Side-chain edits in a minibinder against a Cupriavidus HEPN domain-containing protein

The target, a HEPN domain-containing protein from Cupriavidus: MSVGALEILRCATVIAEAAHGEANFRSAISRSYYAAYHAAHAWHRALPVPGRANGRGDRHETLVSQLYHPGIRCGHPLYGRSIALARMLNRGRVLRLQADYRIGGEIDRAQMRRALANNARIVIRCQEQLDDMGDAMPDALAT

The starting binder, a 65-residue minibinder: SEKENVKKLDSAMDDVDVEIDRLLGEDPEESDEAAKVLFEMAVAYVHGRLTAAEAAEELRKFLSR

Here is the predicted structure of the unmutated complex.
């Protein structure tokens, strides 16, 4: 049975709720971003037309670019959601880089909460149903 | 033209998404309050105390306070 983005997010929130030190704050940020990335990646893959990548970033920057430049028409119900996911995912990416690589800086509880709020919003937003459009979000989190 | 492109992208986003993006932006003091509320909603959601629809409603209540 594969672990989905929601289960990973739940693990991140358990770490965050129990966190008493910077290492735990960093871990919660990193795990929550991983959940958000996989949710957004799978959500994007389920679109009828992929977004446009600029071909110059790592996989995270590529996904952000694709979400920010949707291939679906601007009148499509999911067009605005793709752009919102792009902005949130890029914020999450920057916060995760700080948590993983800023050795000399401090990561405090407020920064952890901001990152988790951002990253959880991505996962929730990927799960939301469209009003007139269909039955369910793509089964993107099963993998 | 760049200003027009940014304005077009903003108008495509749902009002809730625009407000969340503003609240979690680069203002640390404002973003800390919003982050606490969103974090508590996220905790409730992942523990099954809220559905996605219920979380969206609580969020709308928060944003209209």
């Amino acid at each position: 049975m594969s672990v989905g983005a929601l289960e990973i997010l739940r693990c991140a929130t358990v770490i965050a709720e129990a966190a008493h030190g910077e290492a735990n704050f960093r871990s919660a940020i990193s795990r929550s971003y991983y959940a958000a990335y996989h949710a957004a990646h799978a959500w994007h893959r389920a679109l009828p037309v992929p977004g446009r990548a600029n071909g110059r970033g790592d996989r995270h920057e590529t996904l952000v670019s694709q979400l920010y430049h949707p291939g679906i028409r601007c009148g499509h119900p999911l067009y605005g959601r793709s752009i919102a996911l792009a902005r949130m995912l890029n914020r999450g990416r920057v916060l995760r880089l700080q948590a993983d690589y800023r050795i000399g800086g401090e990561i405090d509880r407020a920064q952890m909460r901001r990152a988790l709020a951002n990253n959880a919003r991505i996962v929730i937003r990927c799960q939301e149903q469209l009003d007139d459009m269909g039955d369910a979000m793509p089964d993107a989190l099963a993998t | 033209s760049e200003k027009e492109n940014v304005k077009k992208l903003d108008s495509a986003m749902d009002d809730v998404d625009v407000e969340i993006d503003r609240l979690l932006g680069e203002d640390p003091e404002e973003s800390d309050e919003a982050a606490k509320v969103l974090f508590e909603m996220a905790v409730a959601y992942v523990h099954g105390r809220l559905t996605a629809a219920e979380a969206a409603e609580e969020l709308r209540k928060f944003l209209s306070r």

The site was a helical surface rich in arginine. In the starting design, the binder's first helix formed salt bridges with target Arg87, Arg91, Arg121 and Arg125, while its second helix laid hydrophobic side chains against target Leu6, Leu9, Leu116 and Ile124. All structures and outcomes here were predicted by computation, and none was checked by experiment. Each step edited the running best and was compared with it.

1. Once L24R was adopted, the binder was predicted to hold the target more tightly. On the binder's first helix, Leu24 had rested against target Arg91 and Asn118, whereas Arg24 lay near target Arg114, a pairing of like charges that could hardly explain the gain. The binder also shifted, giving up contacts with target Tyr79, Ile83 and Ala84 and reaching Glu128 and Asp135, so the benefit probably came from the new placement. L24R was carried forward.

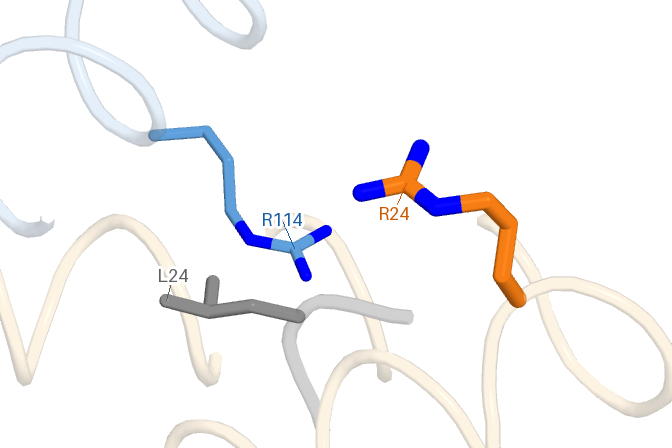
L24R beside target Arg114, with the old binder laid onto the new pose, the old side chain gray, the new one orange and target residues blue. In every panel, a dashed line is a polar contact in that particular model; only those that persist from model to model count as bonds in the text.

2. According to the prediction, V46F/R49H made the binder far worse at holding the target. Val46, on the second helix, had fitted against target Leu6, Leu9 and Arg10, with a backbone hydrogen bond to Arg10. The bulkier phenylalanine met Leu9, Ala120 and Ile124 instead. In the binder's loop, His49 lost the salt bridge that Arg49 had made to target Glu17. Either edit could have been responsible, and neither was kept.

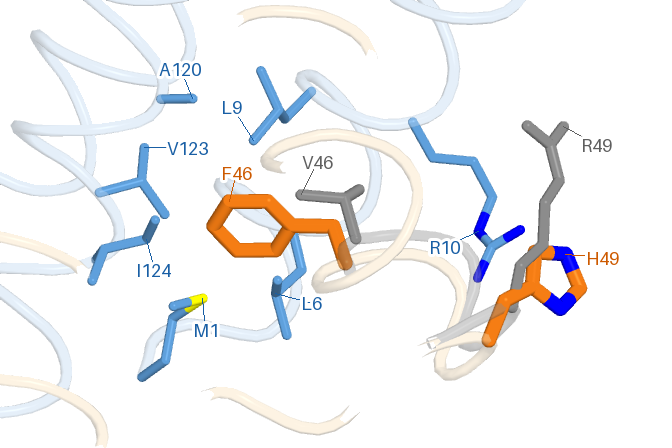
V46F/R49H, with target residues including Leu6, Leu9, Arg10, Ala120 and Ile124.

3. A note on D17V/D21I: predicted binding went down. Both first-helix aspartates had formed salt bridges to target Arg114, and Asp17 also to target Arg91. Val17 only grazed target Arg121, and Ile21 found no lasting partner. Removing negative charge beside these arginines was a likely cause, although the cost could not be assigned to either position.

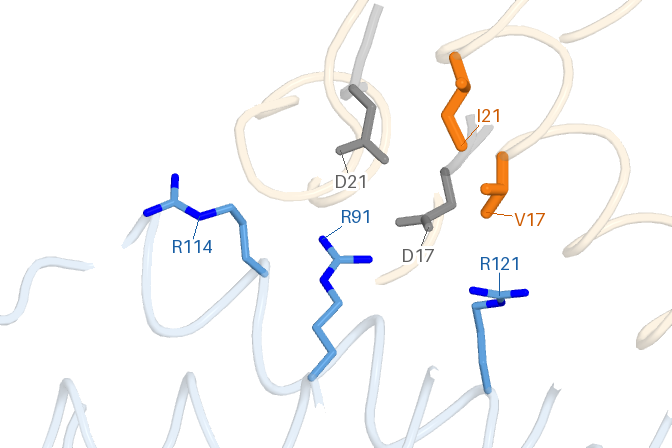
D17V/D21I, with target Arg91, Arg114 and Arg121.

4. Adding V6F/R49H was expected to make binding much weaker. Phe6, on the first helix, lay against target Glu128 as valine had, but binder Lys7 lost its salt bridges to target Glu128 and Asp132. His49 again let go of target Glu17, though binder His47 gained a hydrogen bond to it. Two large losses sharing R49H cast suspicion on that edit without isolating it.

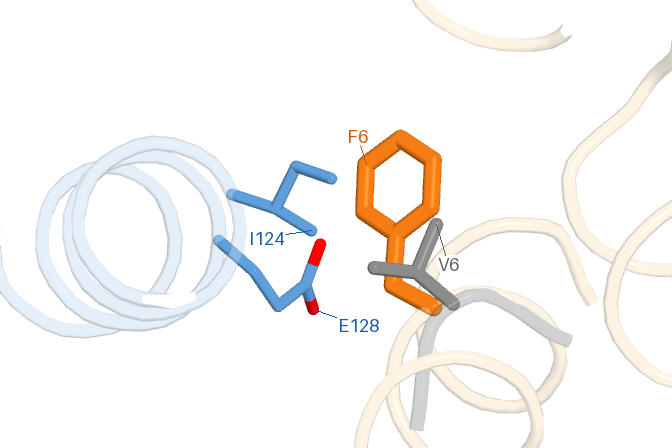
V6F, with target Ile124 and Glu128.

5. The takeaway for F39V was that modelled binding deteriorated. Phe39, on the second helix, had covered target Ala16, Arg113 and Leu116. Valine kept the last two and added Ala117, but no longer reached Ala16. The large ring probably spanned this part of the surface in a way that a short, branched side chain could not.

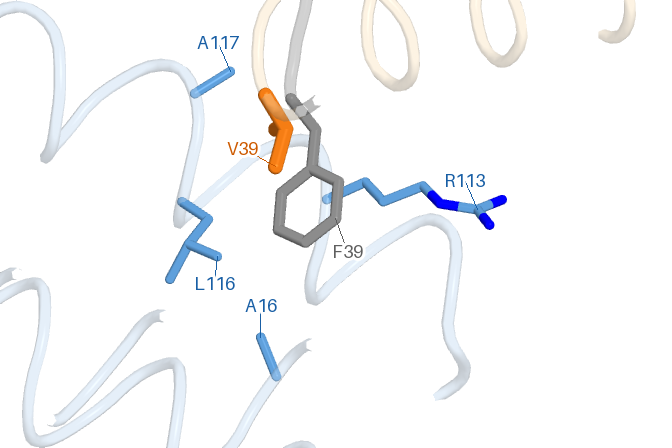
F39V, with target Ala16, Arg113, Leu116 and Ala117.

6. Once D32L was in place, the binder was predicted to bind far more loosely. Aspartate and leucine alike only brushed target Ala110 from this second-helix position, so the local contacts did not explain the drop. Farther along the helix, binder Val46 lost touch with target Leu6, and binder His47 with target Arg10.

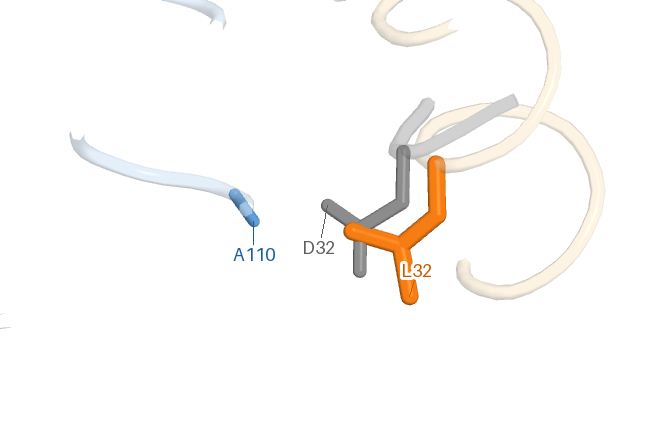
D32L, with target Ala110.

7. According to the prediction, D14W/V43S made the binder better at holding the target. On the first helix, Trp14 gave up aspartate's salt bridge to target Arg121 but still lay against it, as aromatic rings often do with arginine. On the second, Val43 had pressed against target Thr13 and Glu17, whereas Ser43 hydrogen-bonded to Glu17, plausibly a better match for a carboxylate. Binder Met13 also gained contact with target Ala117. Neither edit could be credited alone, and both joined L24R in the running best.

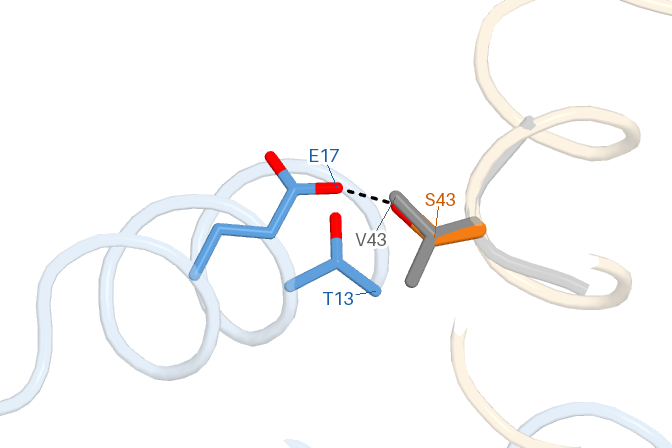
V43S, with target Thr13 and Glu17.

8. A note on D10L: computed binding stayed about where it was. Asp10, on the first helix, had formed salt bridges with target Arg121 and Arg125. Leucine lay against both arginines and target Ile124, so nonpolar contact may have roughly repaid the lost charge pairing. The running best kept Asp10.

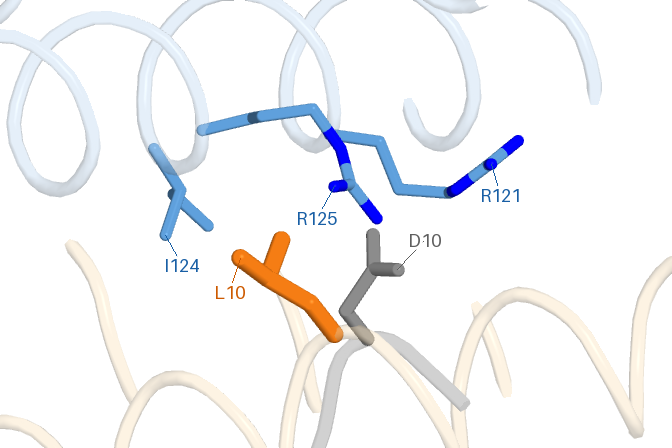
D10L, with target Arg121, Ile124 and Arg125.

9. Adding K3R was expected to make little difference to binding. Near the start of the first helix, Lys3 had only skimmed target Glu128 and Asp132, while arginine formed a salt bridge to Asp132. A charge pair at the rim of an interface competes with water, which may be why this one added so little. The edit was not kept.

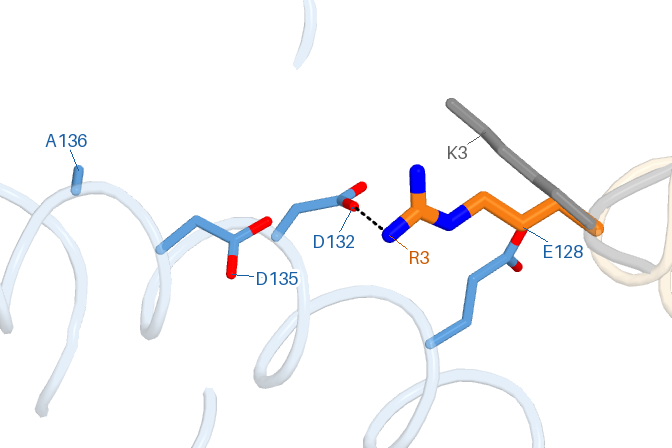
K3R, with target Glu128, Asp132, Asp135 and Ala136.

10. The takeaway for V6I/D10L was that predicted binding held about steady. Val6 had lightly touched target Ile124 and Glu128, and isoleucine settled more fully against Glu128. Leu10 again exchanged salt bridges for packing against target Arg121, Ile124 and Arg125. The extra hydrophobic bulk on the first helix brought no evident benefit, and the running best stood.

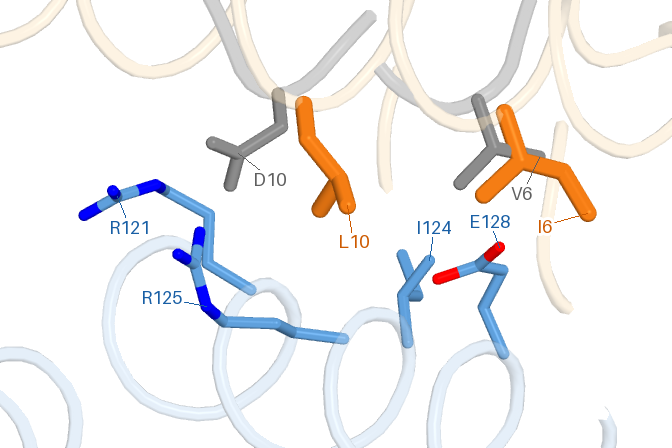
V6I/D10L, with target Arg121, Ile124, Arg125 and Glu128.

11. Once D10L/D17A was introduced, the modelled binder held the target much as before. Leu10 replaced its salt bridges with packing on target Ile124, Arg125 and Glu128. Ala17 touched target Arg121 but lost aspartate's bonds to Arg91 and Arg114. Binder Lys7 gained salt bridges to target Glu128 and Asp132, which perhaps compensated. Asp17 was thus dispensable in this setting, though neither edit was retained.

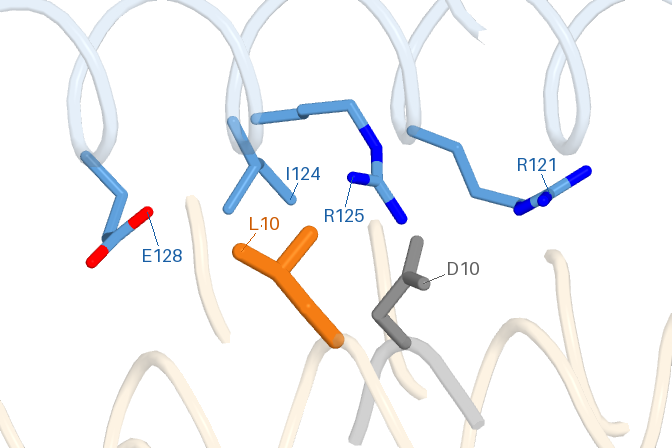
D10L, with target Arg121, Ile124, Arg125 and Glu128.

12. According to the prediction, R24L made the binder far worse at holding the target. Restoring leucine removed the like charge beside target Arg114, but left only glancing contacts with Arg91, Arg114 and Arg121. The binder shifted, bringing its Trp14 onto target Gly80 and Ala84 and breaking the salt bridges of its Asp10. This supported the inference that Arg24 mattered through overall placement.

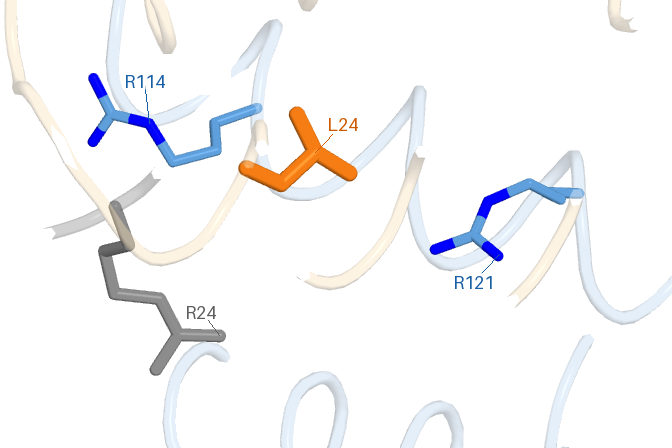
R24L, with the old binder laid onto the new pose and target Arg114 and Arg121 drawn.

13. A note on D21K: predicted binding fell sharply. Asp21 had paired with target Arg114, whereas lysine made no stable contact. The binder moved, and its Asp10 lost a salt bridge to target Arg121 while its Met13 and Trp14 lost packing. Placing a positive charge where an acid had faced arginine probably turned attraction into repulsion.

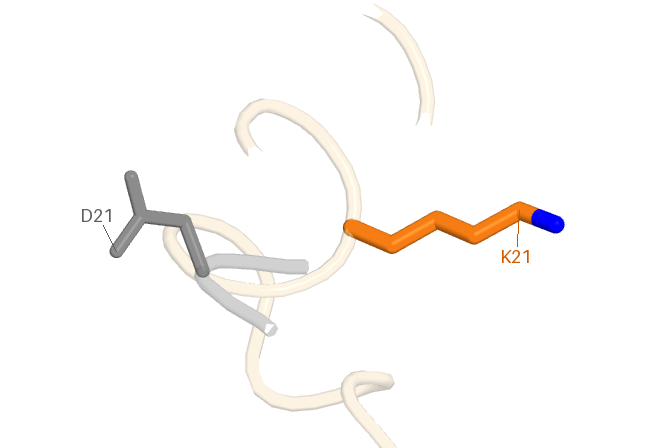
D21K, with the old binder laid onto the new pose and no target residue near enough to draw.

14. Adding D17S/K36Q was expected to weaken binding greatly. Ser17 lost aspartate's bonds to target Arg91 and Arg114 and scarcely reached Arg121. On the second helix, Gln36 kept lysine's packing against target Arg113 and added a hydrogen bond. Binder Asp10 and Asp21 also lost salt bridges. Since alanine had been tolerated at position 17 alongside D10L, the missing aspartate alone was not a sure explanation.

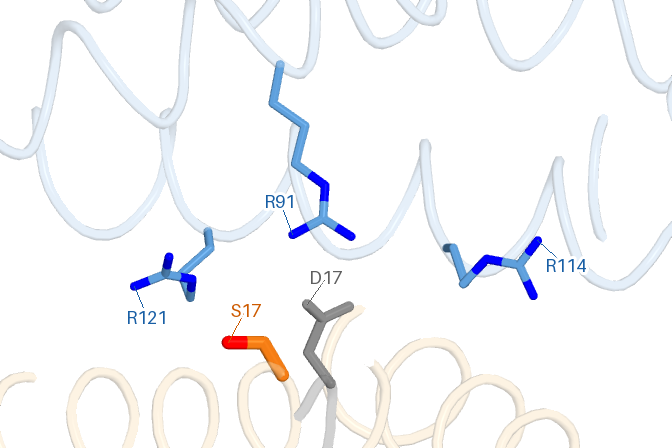
D17S, with target Arg91, Arg114 and Arg121.

15. The takeaway for D10L/R24L was that computed binding deteriorated. Leu10 traded its salt bridges for contact with target Ile124 and Arg125. Leu24 hardly touched target Arg114, and binder Asp17 switched from that arginine to target Arg121. Given how each edit had fared alone, R24L was the likelier cause.

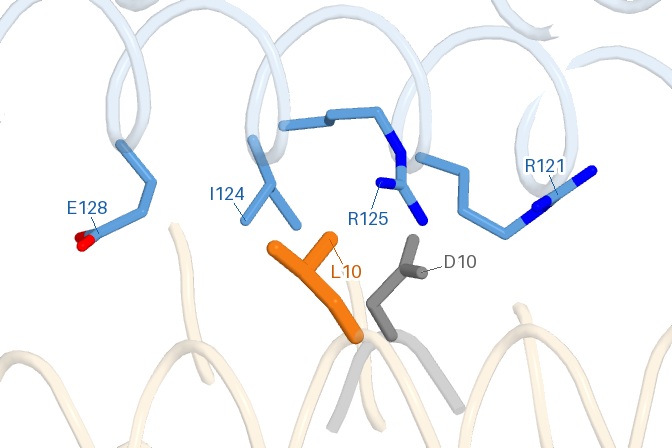
D10L, shown among target Arg121, Ile124, Arg125 and Glu128.

16. Once S43D was made, the binder was predicted to hold the target far more loosely. Ser43 had hydrogen-bonded to target Glu17. Aspartate bonded to target Thr13 instead and set its negative charge beside Glu17. Repulsion between the carboxylates was the probable cause, and binder Asp17 also lost its hold on target Arg114.

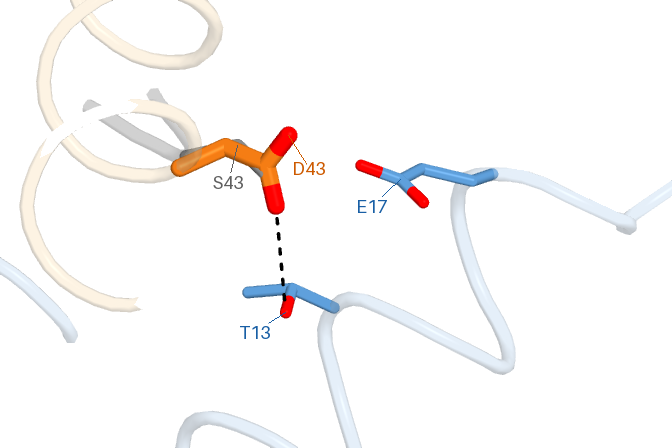
S43D, with target Thr13 and Glu17.

17. According to the prediction, K36D left the binder much worse at holding the target. Asp36 kept lysine's packing against target Arg113 and even formed a salt bridge with it, so the local contacts did not account for the result. Elsewhere, binder Met13 came away from target Ala117, and binder Ala35 from target Ala110. The new charge pair may have come at the expense of the wider fit.

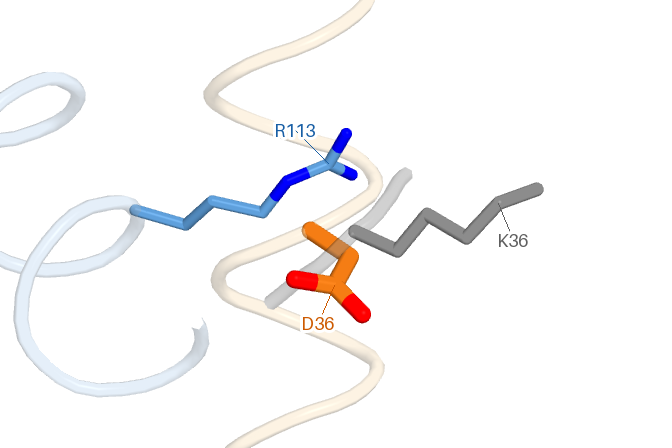
K36D, with target Arg113.

18. A note on A35D: modelled binding went down steeply. Ala35, on the second helix, had sat against target Ala110. Aspartate formed a salt bridge with target Arg114 instead, while binder Asp17 lost its backbone hydrogen bond to that arginine and binder Asp10 its bridge to target Arg121. A larger, charged side chain probably disturbed a close approach that suited alanine.

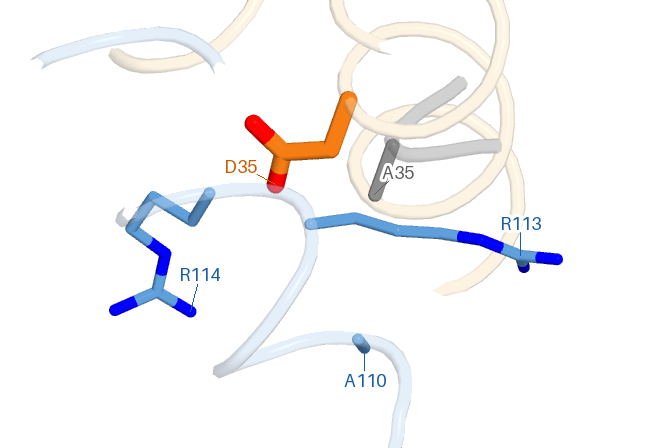
A35D, with target Ala110, Arg113 and Arg114.

The best design overall was that of step 7, carrying D14W/L24R/V43S, and it was predicted to bind far better than the start, with a confidently modelled interface.

Its sequence: SEKENVKKLDSAMWDVDVEIDRLRGEDPEESDEAAKVLFEMASAYVHGRLTAAEAAEELRKFLSR

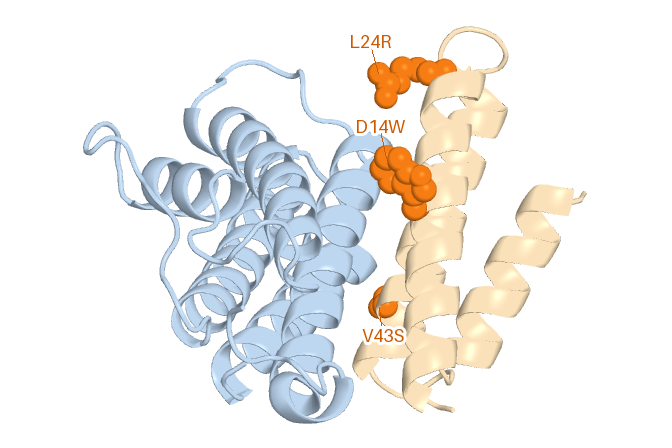
The whole final complex, with the target pale blue, the binder pale orange and the side chains changed by D14W/L24R/V43S as orange spheres.

Against this target, the predictions favored a first helix that met the arginines with acids: binder Asp21 at target Arg114, Asp17 at Arg91 and Arg114, and Asp10 at Arg121 and Arg125. Position 10 also accepted leucine, and in that setting position 17 accepted alanine. Arginine was preferred to leucine at binder position 24, apparently for placement. Binder Trp14 against target Arg121 and a small, neutral Ser43 at target Glu17 were favored as a pair.

On and just beyond the binder's second helix, the predictions favored a large aromatic residue at 39, a small alanine at 35, and Asp32 and Lys36, although direct contacts explained those last two poorly. Keeping the compact Val46 and the positive Arg49 was also favored, on the evidence of paired edits only. The changes to avoid were a positive charge at binder position 21, hydrophobic residues at 17 and 21 together, leucine at 24 or 32, valine at 39, and aspartate at 35, 36 or 43, even where it offered a new salt bridge.